# Nanobody variants at the strand face of Sm D2

The nanobody covered a surface of β-strands and adjoining loops on the probable small nuclear ribonucleoprotein Sm D2 from Ecdysozoa, where exposed nonpolar side chains lay among lysines and other polar groups. All structures and binding outcomes described here were computed, and none came from an experiment.

Target sequence: MSAQAKPRSEMTAEELAAKEDEEFNVGPLSILTNSVKNNHQVLINCRNNKKLLGRVKAFDRHCNMVLENVKEMWTEVPKTGKGKKKAKSVAKDRFISKMFLRGDSVILVVKNPLAQAE

Starting nanobody: EVQLVESGGGLVQPGGSLTLSCAASGFTFSNYFMAWYRQAPGKKRELVAYIMATGFGEYMDSVKGRFTISRDNAKNSVYLQMNSLRAEDTAVYYCAKSKYPLSGGYPLDFGYWGQGTLVTVSS

The two are predicted to dock like this:
């Protein structure tokens, strides 16, 4: 690899294809590529304090994603009235068969540890 | 102090059933994912199943359909129902707590462990 990055306008079609392959298969997006290729679940932390456990069907370099068979999960604290001084968090979920997720909502992606390993 | 106490292990015949229990204390149980790991002699400890704070469970392939993980948030307890037991299920089973709650970082990172309970599947 060159120490200096070559601008896209100066790359051959072959060079551009190799760079794209490295970006998606070796770079930080590779966790999403592996989810698509292996059809395994990932857990996604979102900015709205919700977590999504689902399968990535498609994604782009901006982490925009199409997800399937999603369990959306979050916690709620019930409103505490007088005489109720300890309210426990309540876990909530819902099922979403298919969804689009904007990449700017994604904080973290983690492979399901029960997914098939190498 | 986090405490996880497993019970329910024992000797069982192949094809038999056994229910493991784990009593938890020292944390807000309902906010955390829980798991069962097992370790057979001479082998690495392996994740068997985990259960989300919401009650949804996931399983390793070899136990899917035979084992059921469940939780009772009122009793701060997690259970593993093991059916159709096989010789390869013989191991010490450990209850585990996720390092982070559902509202926190990585709830699939299990960092706290009980002492374990022995399950022996033998004719």
């Amino acid at each position: 690899m060159s120490a200096q990055a070559k601008p896209r306008s100066e790359m051959t079609a072959e060079e551009l294809a190799a760079k794209e392959d490295e970006e998606f298969n070796v770079g930080p997006l590779s966790i999403l590529t592996n989810s698509v290729k292996n059809n395994h679940q990932v857990l996604i932390n979102c900015r709205n304090n919700k977590k999504l456990l689902g399968r990535v069907k498609a994604f782009d370099r901006h982490c925009n994603m199409v997800l399937e068979n999603v369990k959306e999960m979050w916690t709620e604290v019930p409103k505490t009235g007088k005489g109720k001084k300890k309210a426990k968090s309540v876990a909530k979920d819902r099922f979403i068969s298919k969804m689009f997720l904007r990449g700017d909502s994604v904080i973290l992606v983690v492979k399901n540890p029960l997914a098939q390993a190498e | 102090e986090v405490q996880l106490v497993e019970s329910g292990g024992g000797l069982v015949q192949p094809g038999g059933s056994l229910t493991l229990s784990c009593a938890a204390s020292g944390f807000t149980f309902s906010n955390y994912f829980m798991a069962w790991y097992r370790q057979a002699p001479g082998k690495k400890r392996e994740l068997v199943a985990y259960i989300m704070a919401t009650g949804f469970g996931e399983y390793m392939d070899s136990v899917k359909g035979r084992f059921t993980i469940s939780r009772d948030n009122a009793k701060n307890s997690v259970y593993l129902q093991m059916n159709s037991l096989r010789a390869e299920d013989t191991a010490v089973y450990y209850c585990a707590k996720s390092k982070y709650p559902l509202s926190g970082g990585y709830p699939l990172d299990f960092g706290y462990w009980g002492q374990g309970t022995l399950v022996t599947v033998s004719s």

Numbering ran sequentially along each chain, without an antibody scheme. The nanobody's CDR2 reached from target L53, K71 and M73 to D93 and N112, its CDR3 lay across target L43, N45 and K51, and its framework L47 rested on target P113 and L114. Every mutation was in the nanobody, and each candidate was compared with its parent, the best design up to that point.

## The interface margins and CDR3

Candidate 1 carried F33Y in CDR1 and S103R in CDR3, and computed binding fell sharply. In the parent, F33 had only grazed target M73, and S103 target K51 and T75. No reliable pose emerged, and such light contacts did not explain the loss.

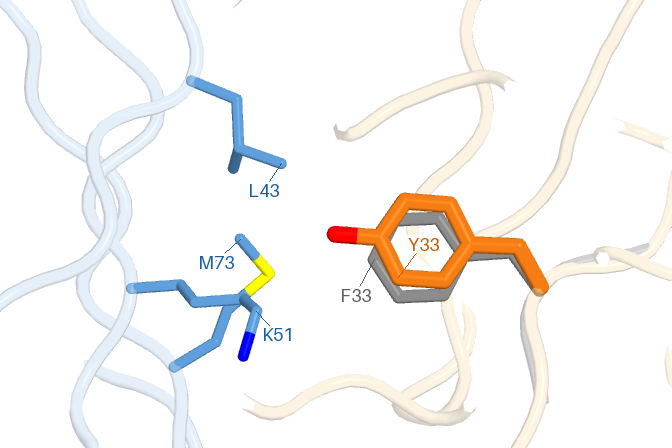
F33Y is overlaid on the parent's pose near target L43, K51 and M73, with the old side chain gray, the new one orange and target residues blue. The close-ups each come from a single predicted structure, whose polar contacts are dashed; the text goes by what most predictions agree on, which may be fewer bonds.

Candidate 2, with A53I in CDR2 and S103N, was strongly disfavored by the calculation. A53 had just reached target A91, and the new complex could not be modelled with confidence. Both replacements of S103 added bulk, so space there may have been limited, although neither was tested alone.

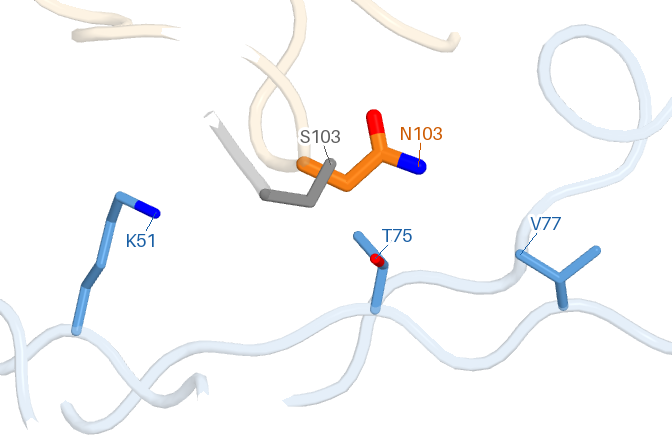
S103N is shown beside target K51, T75 and V77.

The CDR3 mutations Y106M and P107D greatly reduced predicted binding in candidate 3. Y106 had rested on target V110, and P107 on target L43 and K51. The new pose was uncertain, but putting a carboxylate against leucine while removing proline's backbone restraint was plausibly costly.

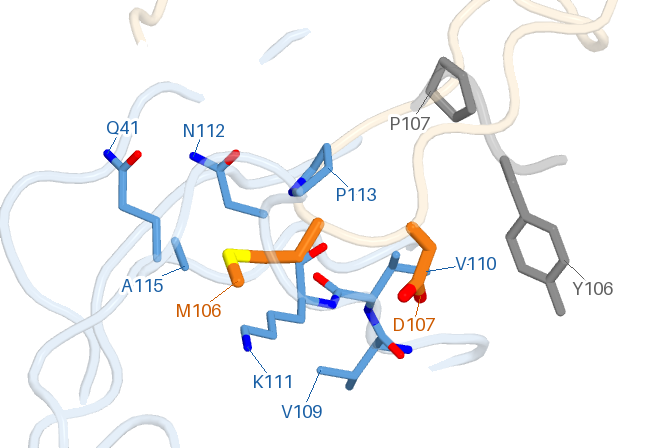
Y106M and P107D are overlaid on the parent's pose near target Q41 and V109 through P113.

Candidate 4 combined E58N and Y59I in CDR2 with L108V in CDR3, a set expected to hurt considerably. E58 and Y59 had made only glancing contacts, whereas nanobody L108 had lain against target L43 and P113. The shorter valine may have failed to reach them, but no dependable pose was available to check.

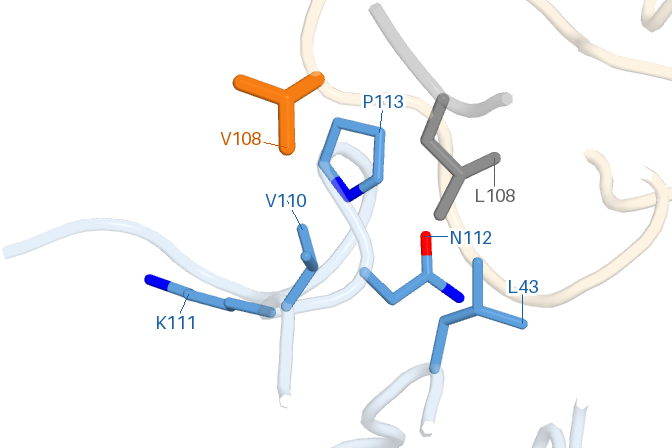
L108V is overlaid on the parent's pose near target L43, V110 and P113.

## CDR2 and the strands beneath it

With A53P and S56 replacing phenylalanine (F56S), both in CDR2, computed binding went up in candidate 5. Proline sat more fully against target A91 than alanine had. S56 kept the contact with target K71 and added a hydrogen bond to it, while nanobody E58 settled against target L53. Either a stiffer loop or the new polar contact could have helped. This candidate became the parent.

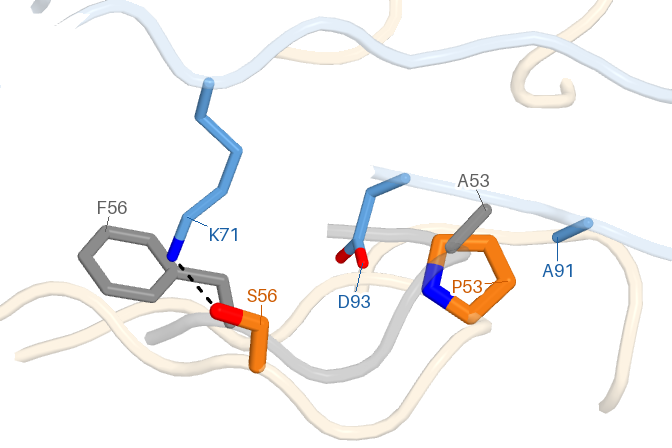
F56S and A53P are shown with target K71, A91 and D93.

Candidate 6 introduced M52W in CDR2 and Y106F, and predicted binding was much reduced. W52 retained methionine's contacts with target K71 and M73 and also reached L53 and D93, so broader contact was no guarantee of a better fit. F106 stayed on target V110 but lost tyrosine's contact with L43 and its hydrogen bond to the K111 backbone.

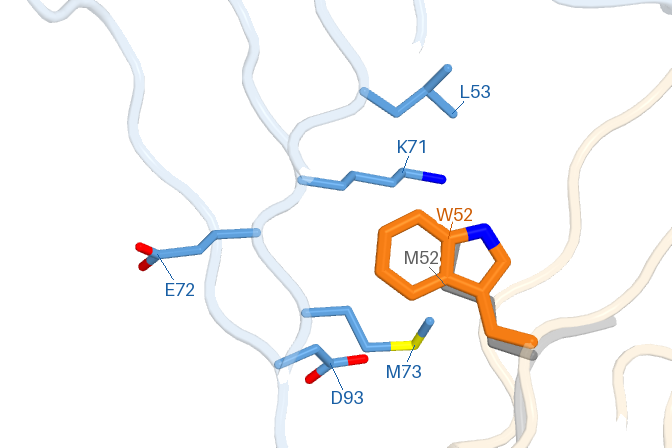
M52W is shown among target L53, K71, M73 and D93.

E58W and Y106M left predicted binding essentially unchanged in candidate 7. W58 hydrogen-bonded to target Q41 and spread from L53 onto L114, A115 and Q116. However, M106 traded tyrosine's contacts for target L108, and nanobody S56 stopped packing against target K71. Gains and losses may have cancelled, and the parent was retained.

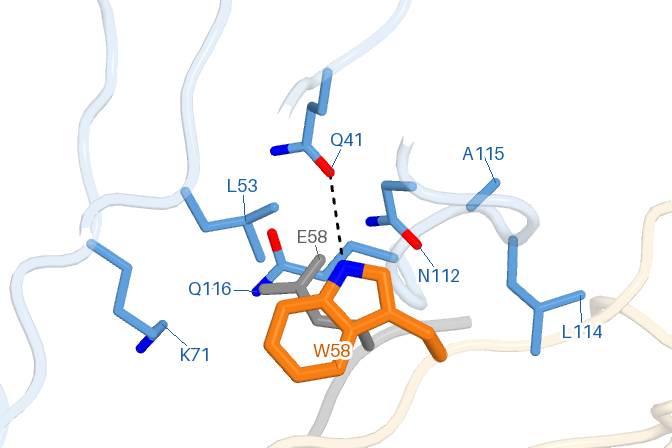
E58W is shown with target Q41, L53 and L114 through Q116.

Candidate 8, carrying N31Y in CDR1 and M52Y, was heavily disfavored by the calculation. N31 had only brushed target S89, whereas M52 had fitted against target K71 and M73. The nanobody could not be placed reliably. As with tryptophan, a rigid ring may have suited position 52 less than flexible methionine did.

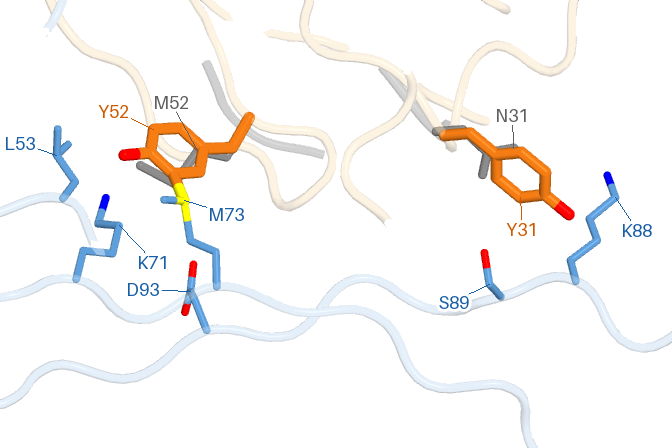
M52Y and N31Y are shown with target K71, M73, K88 and S89.

## CDR3 along target N45 and K51

Candidate 9 paired G105R with Y106N, and predicted binding improved. Glycine had only skimmed target N45 and K51 in the parent, whereas R105 formed a backbone hydrogen bond to N45. N106 remained on target V110 while giving up L43 and K111. Because the new bond came from the main chain, the loop's position may have mattered more than arginine's charge. Both mutations were carried forward.

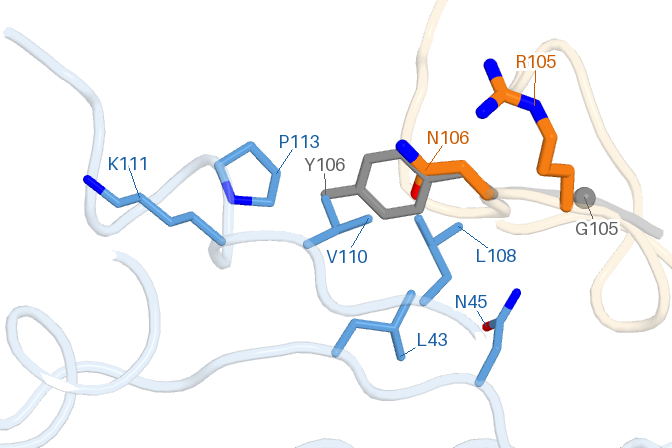
Y106N and G105R are shown with target L43, N45, V110 and K111.

R105T and P107F sent computed binding steeply down in candidate 10. T105 lost the backbone bond to target N45. F107 kept proline's contacts with target L43 and K51 and added M73, while nanobody Y50 no longer lay against target N112. The large ring may have displaced the loop, though branched threonine could also have done so.

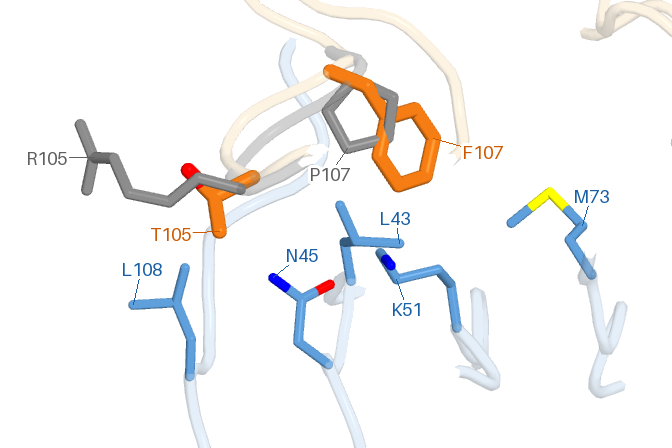
P107F and R105T are shown with target L43, N45, K51 and M73.

In candidate 11, S56N and L102F were expected to hurt substantially. F102 covered the same target residues as leucine (M73, W74, T75 and A91) but lost the backbone hydrogen bond to K51. In this parent S56 had bonded to target K71 and D93, and N56 held only K71. Nanobody F33 also left target M73. The added bulk may have disturbed the spacing these contacts needed.

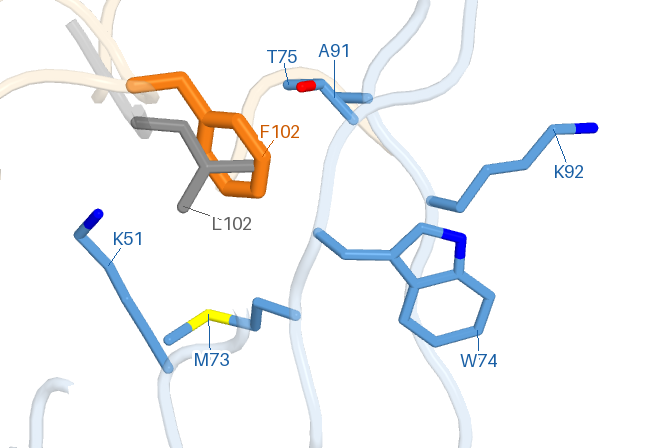
L102F is shown with target K51, M73, W74, T75 and A91.

Candidate 12 carried R105G and P107I, and computed binding stayed about level. Glycine preserved the backbone bond to target N45, suggesting that arginine's side chain was dispensable, and aliphatic isoleucine took over proline's contacts with target L43 and K51. Nanobody L108 gained contact with target N112, while S56 lost its bond to target D93. Neither mutation was kept.

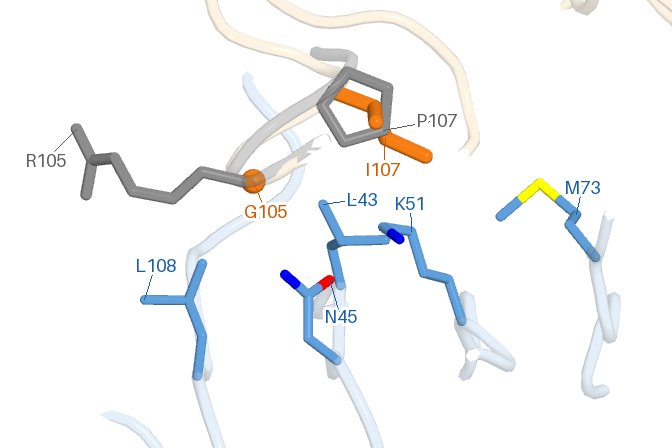
P107I and R105G are shown with target L43, N45 and K51.

## The patch around target M73

The CDR1 mutations T28N and F33Y markedly reduced predicted binding in candidate 13. N28 lost threonine's faint contact with target K88, and Y33 only grazed target M73, on which phenylalanine had rested. Together with candidate 1, this suggested that a hydroxyl fitted poorly beside the nonpolar methionine.

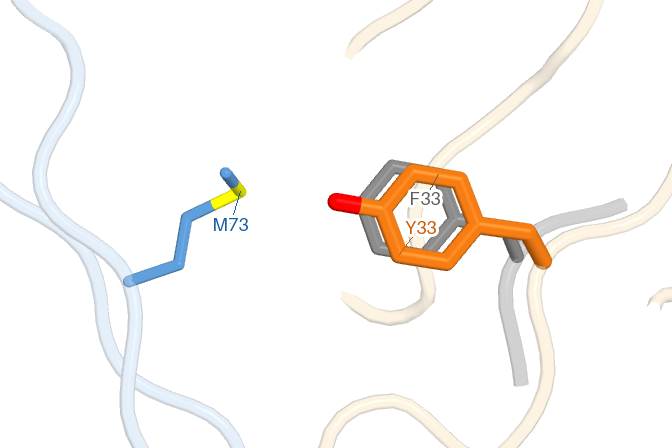
F33Y is shown beside target M73.

Candidate 14 combined M52F and E58F, which the calculation strongly disfavored. F52 still met target K71 and M73, but F58 left target L53 and scarcely reached Q41. Nanobody L47 lost target P113, and Y50 lost its packing and hydrogen bond with target N112. The rings may have tilted the nanobody away from that loop.

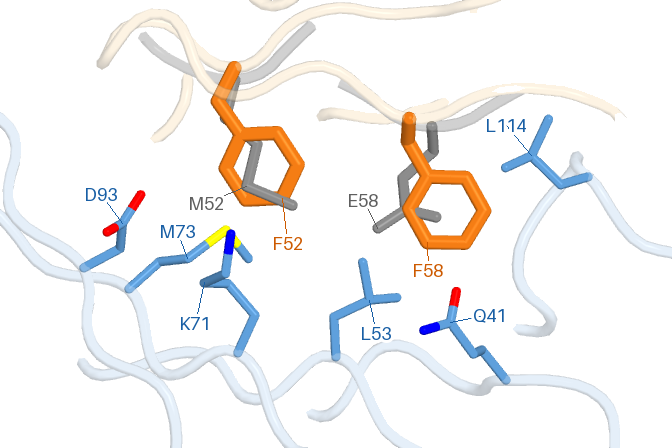
M52F and E58F are shown with target Q41, L53, K71 and M73.

With L102D and R105D, computed binding went down in candidate 15. The backbone bonds to target K51 and N45 survived, but D102 lost leucine's packing on target M73, W74, T75 and A91. Nanobody Y50 also stopped packing against target N112. A short, charged side chain was probably poor cover for this largely nonpolar patch, even with a lysine nearby.

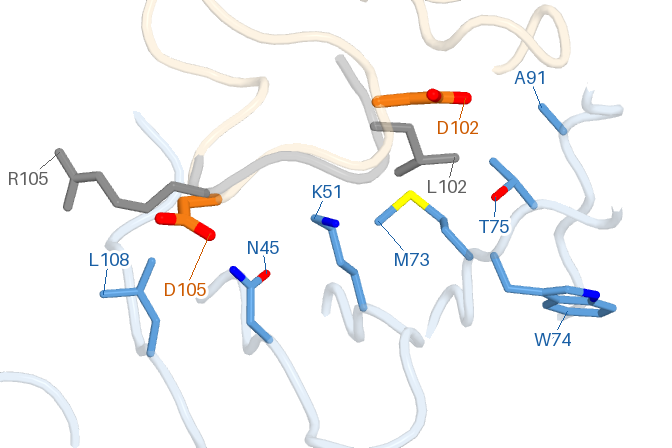
L102D and R105D are shown with target N45, K51, M73 and W74.

## CDR2 and the target loops

T28W and Y50S, in candidate 16, produced a large drop in predicted binding. T28 had been marginal to target K88, but CDR2 residue Y50 had hydrogen-bonded to target N112 and lain against N112 and L114. No trustworthy pose was obtained. Serine was probably too short to replace either the ring or its hydroxyl.

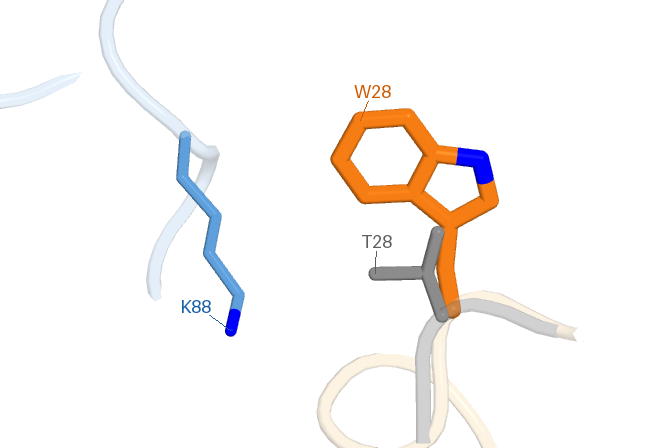
T28W is overlaid on the parent's pose beside target K88.

Candidate 17, with Y50I and N106M, was disfavored by the calculation. I50 kept a nonpolar contact with target L114 but lost N112, consistent with its lack of a hydrogen-bonding side chain. M106 touched target V110 more lightly than asparagine had, and nanobody S56 lost its bond to target D93.

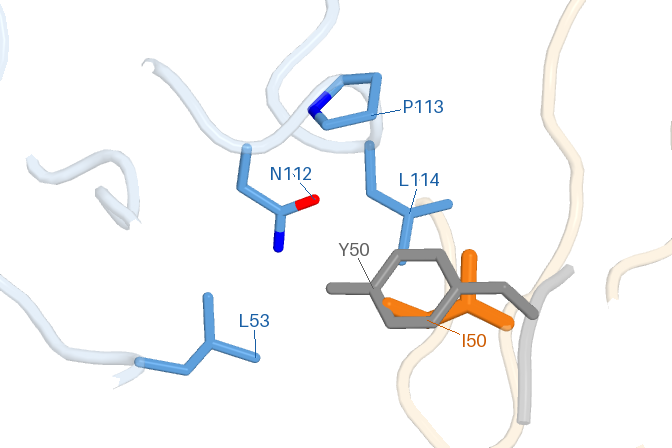
Y50I is shown with target L53, N112, P113 and L114.

Candidate 18 brought together S56Y, E58Q and R105G, and was favored by the calculation. Q58 exchanged packing on target L53 for hydrogen bonds to Q41 and N112, plausibly because an amide can both donate and accept them. Y56 lay against target K71 in place of serine's bonds to K71 and D93, and G105 kept the backbone bond to target N45. The mutations were all retained, and their separate effects remained unresolved.

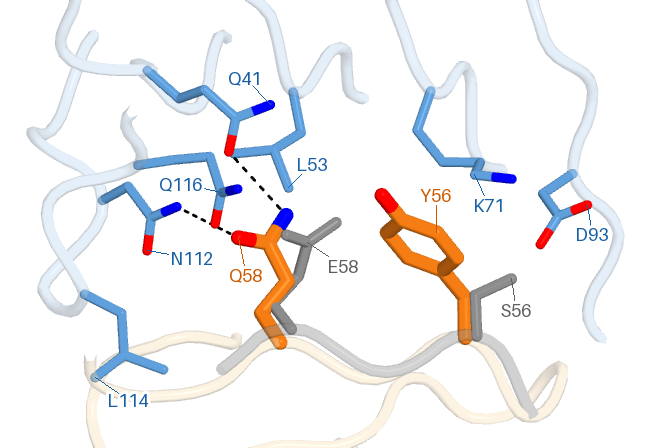
E58Q and S56Y are shown with target Q41, K71, D93 and N112.

## The interface as a whole

Candidate 18 was the best design overall, with a confidently modelled interface and predicted binding far above that of the start. It differed from the start by A53P, F56Y, E58Q and Y106N.

Final nanobody: EVQLVESGGGLVQPGGSLTLSCAASGFTFSNYFMAWYRQAPGKKRELVAYIMPTGYGQYMDSVKGRFTISRDNAKNSVYLQMNSLRAEDTAVYYCAKSKYPLSGGNPLDFGYWGQGTLVTVSS

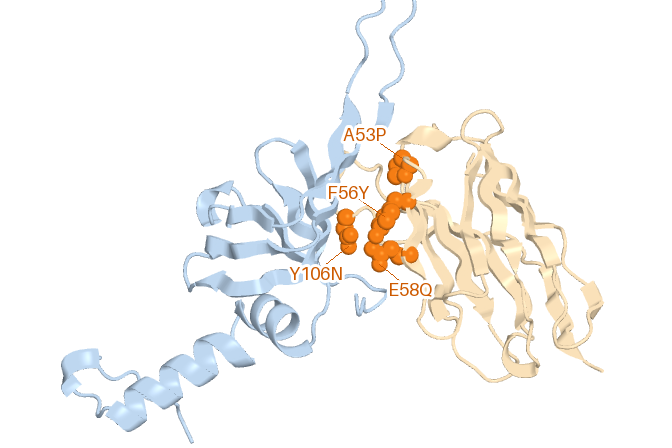
The whole complex is shown with the target pale blue, the nanobody pale orange and side chains that differ from the start as orange spheres.

The predictions favored close nonpolar packing on the target's strands, bordered by hydrogen bonds. Because mutations always came in combination, the preferences at individual positions were inferences. Nanobody F33, flexible M52 and aliphatic L102 covered target M73, while P107 and L108 covered target L43, with isoleucine apparently tolerated at 107. The CDR3 backbone at 102, 104 and 105 bonded to target K51 and N45.

At the target's loops, the calculation favored nanobody tyrosine at 50 and glutamine at 58, beside L47. Nanobody P53 and T54 held the target strand from A91 to D93. Positions 56, 105 and 106 appeared more permissive, accepting serine or tyrosine, glycine or arginine, and tyrosine or asparagine, respectively. The predictions went against designs with an aromatic residue at 52, phenylalanine or aspartate at 102 or 107, tyrosine at 33, a larger residue at 103, or a smaller one at 50 or 108.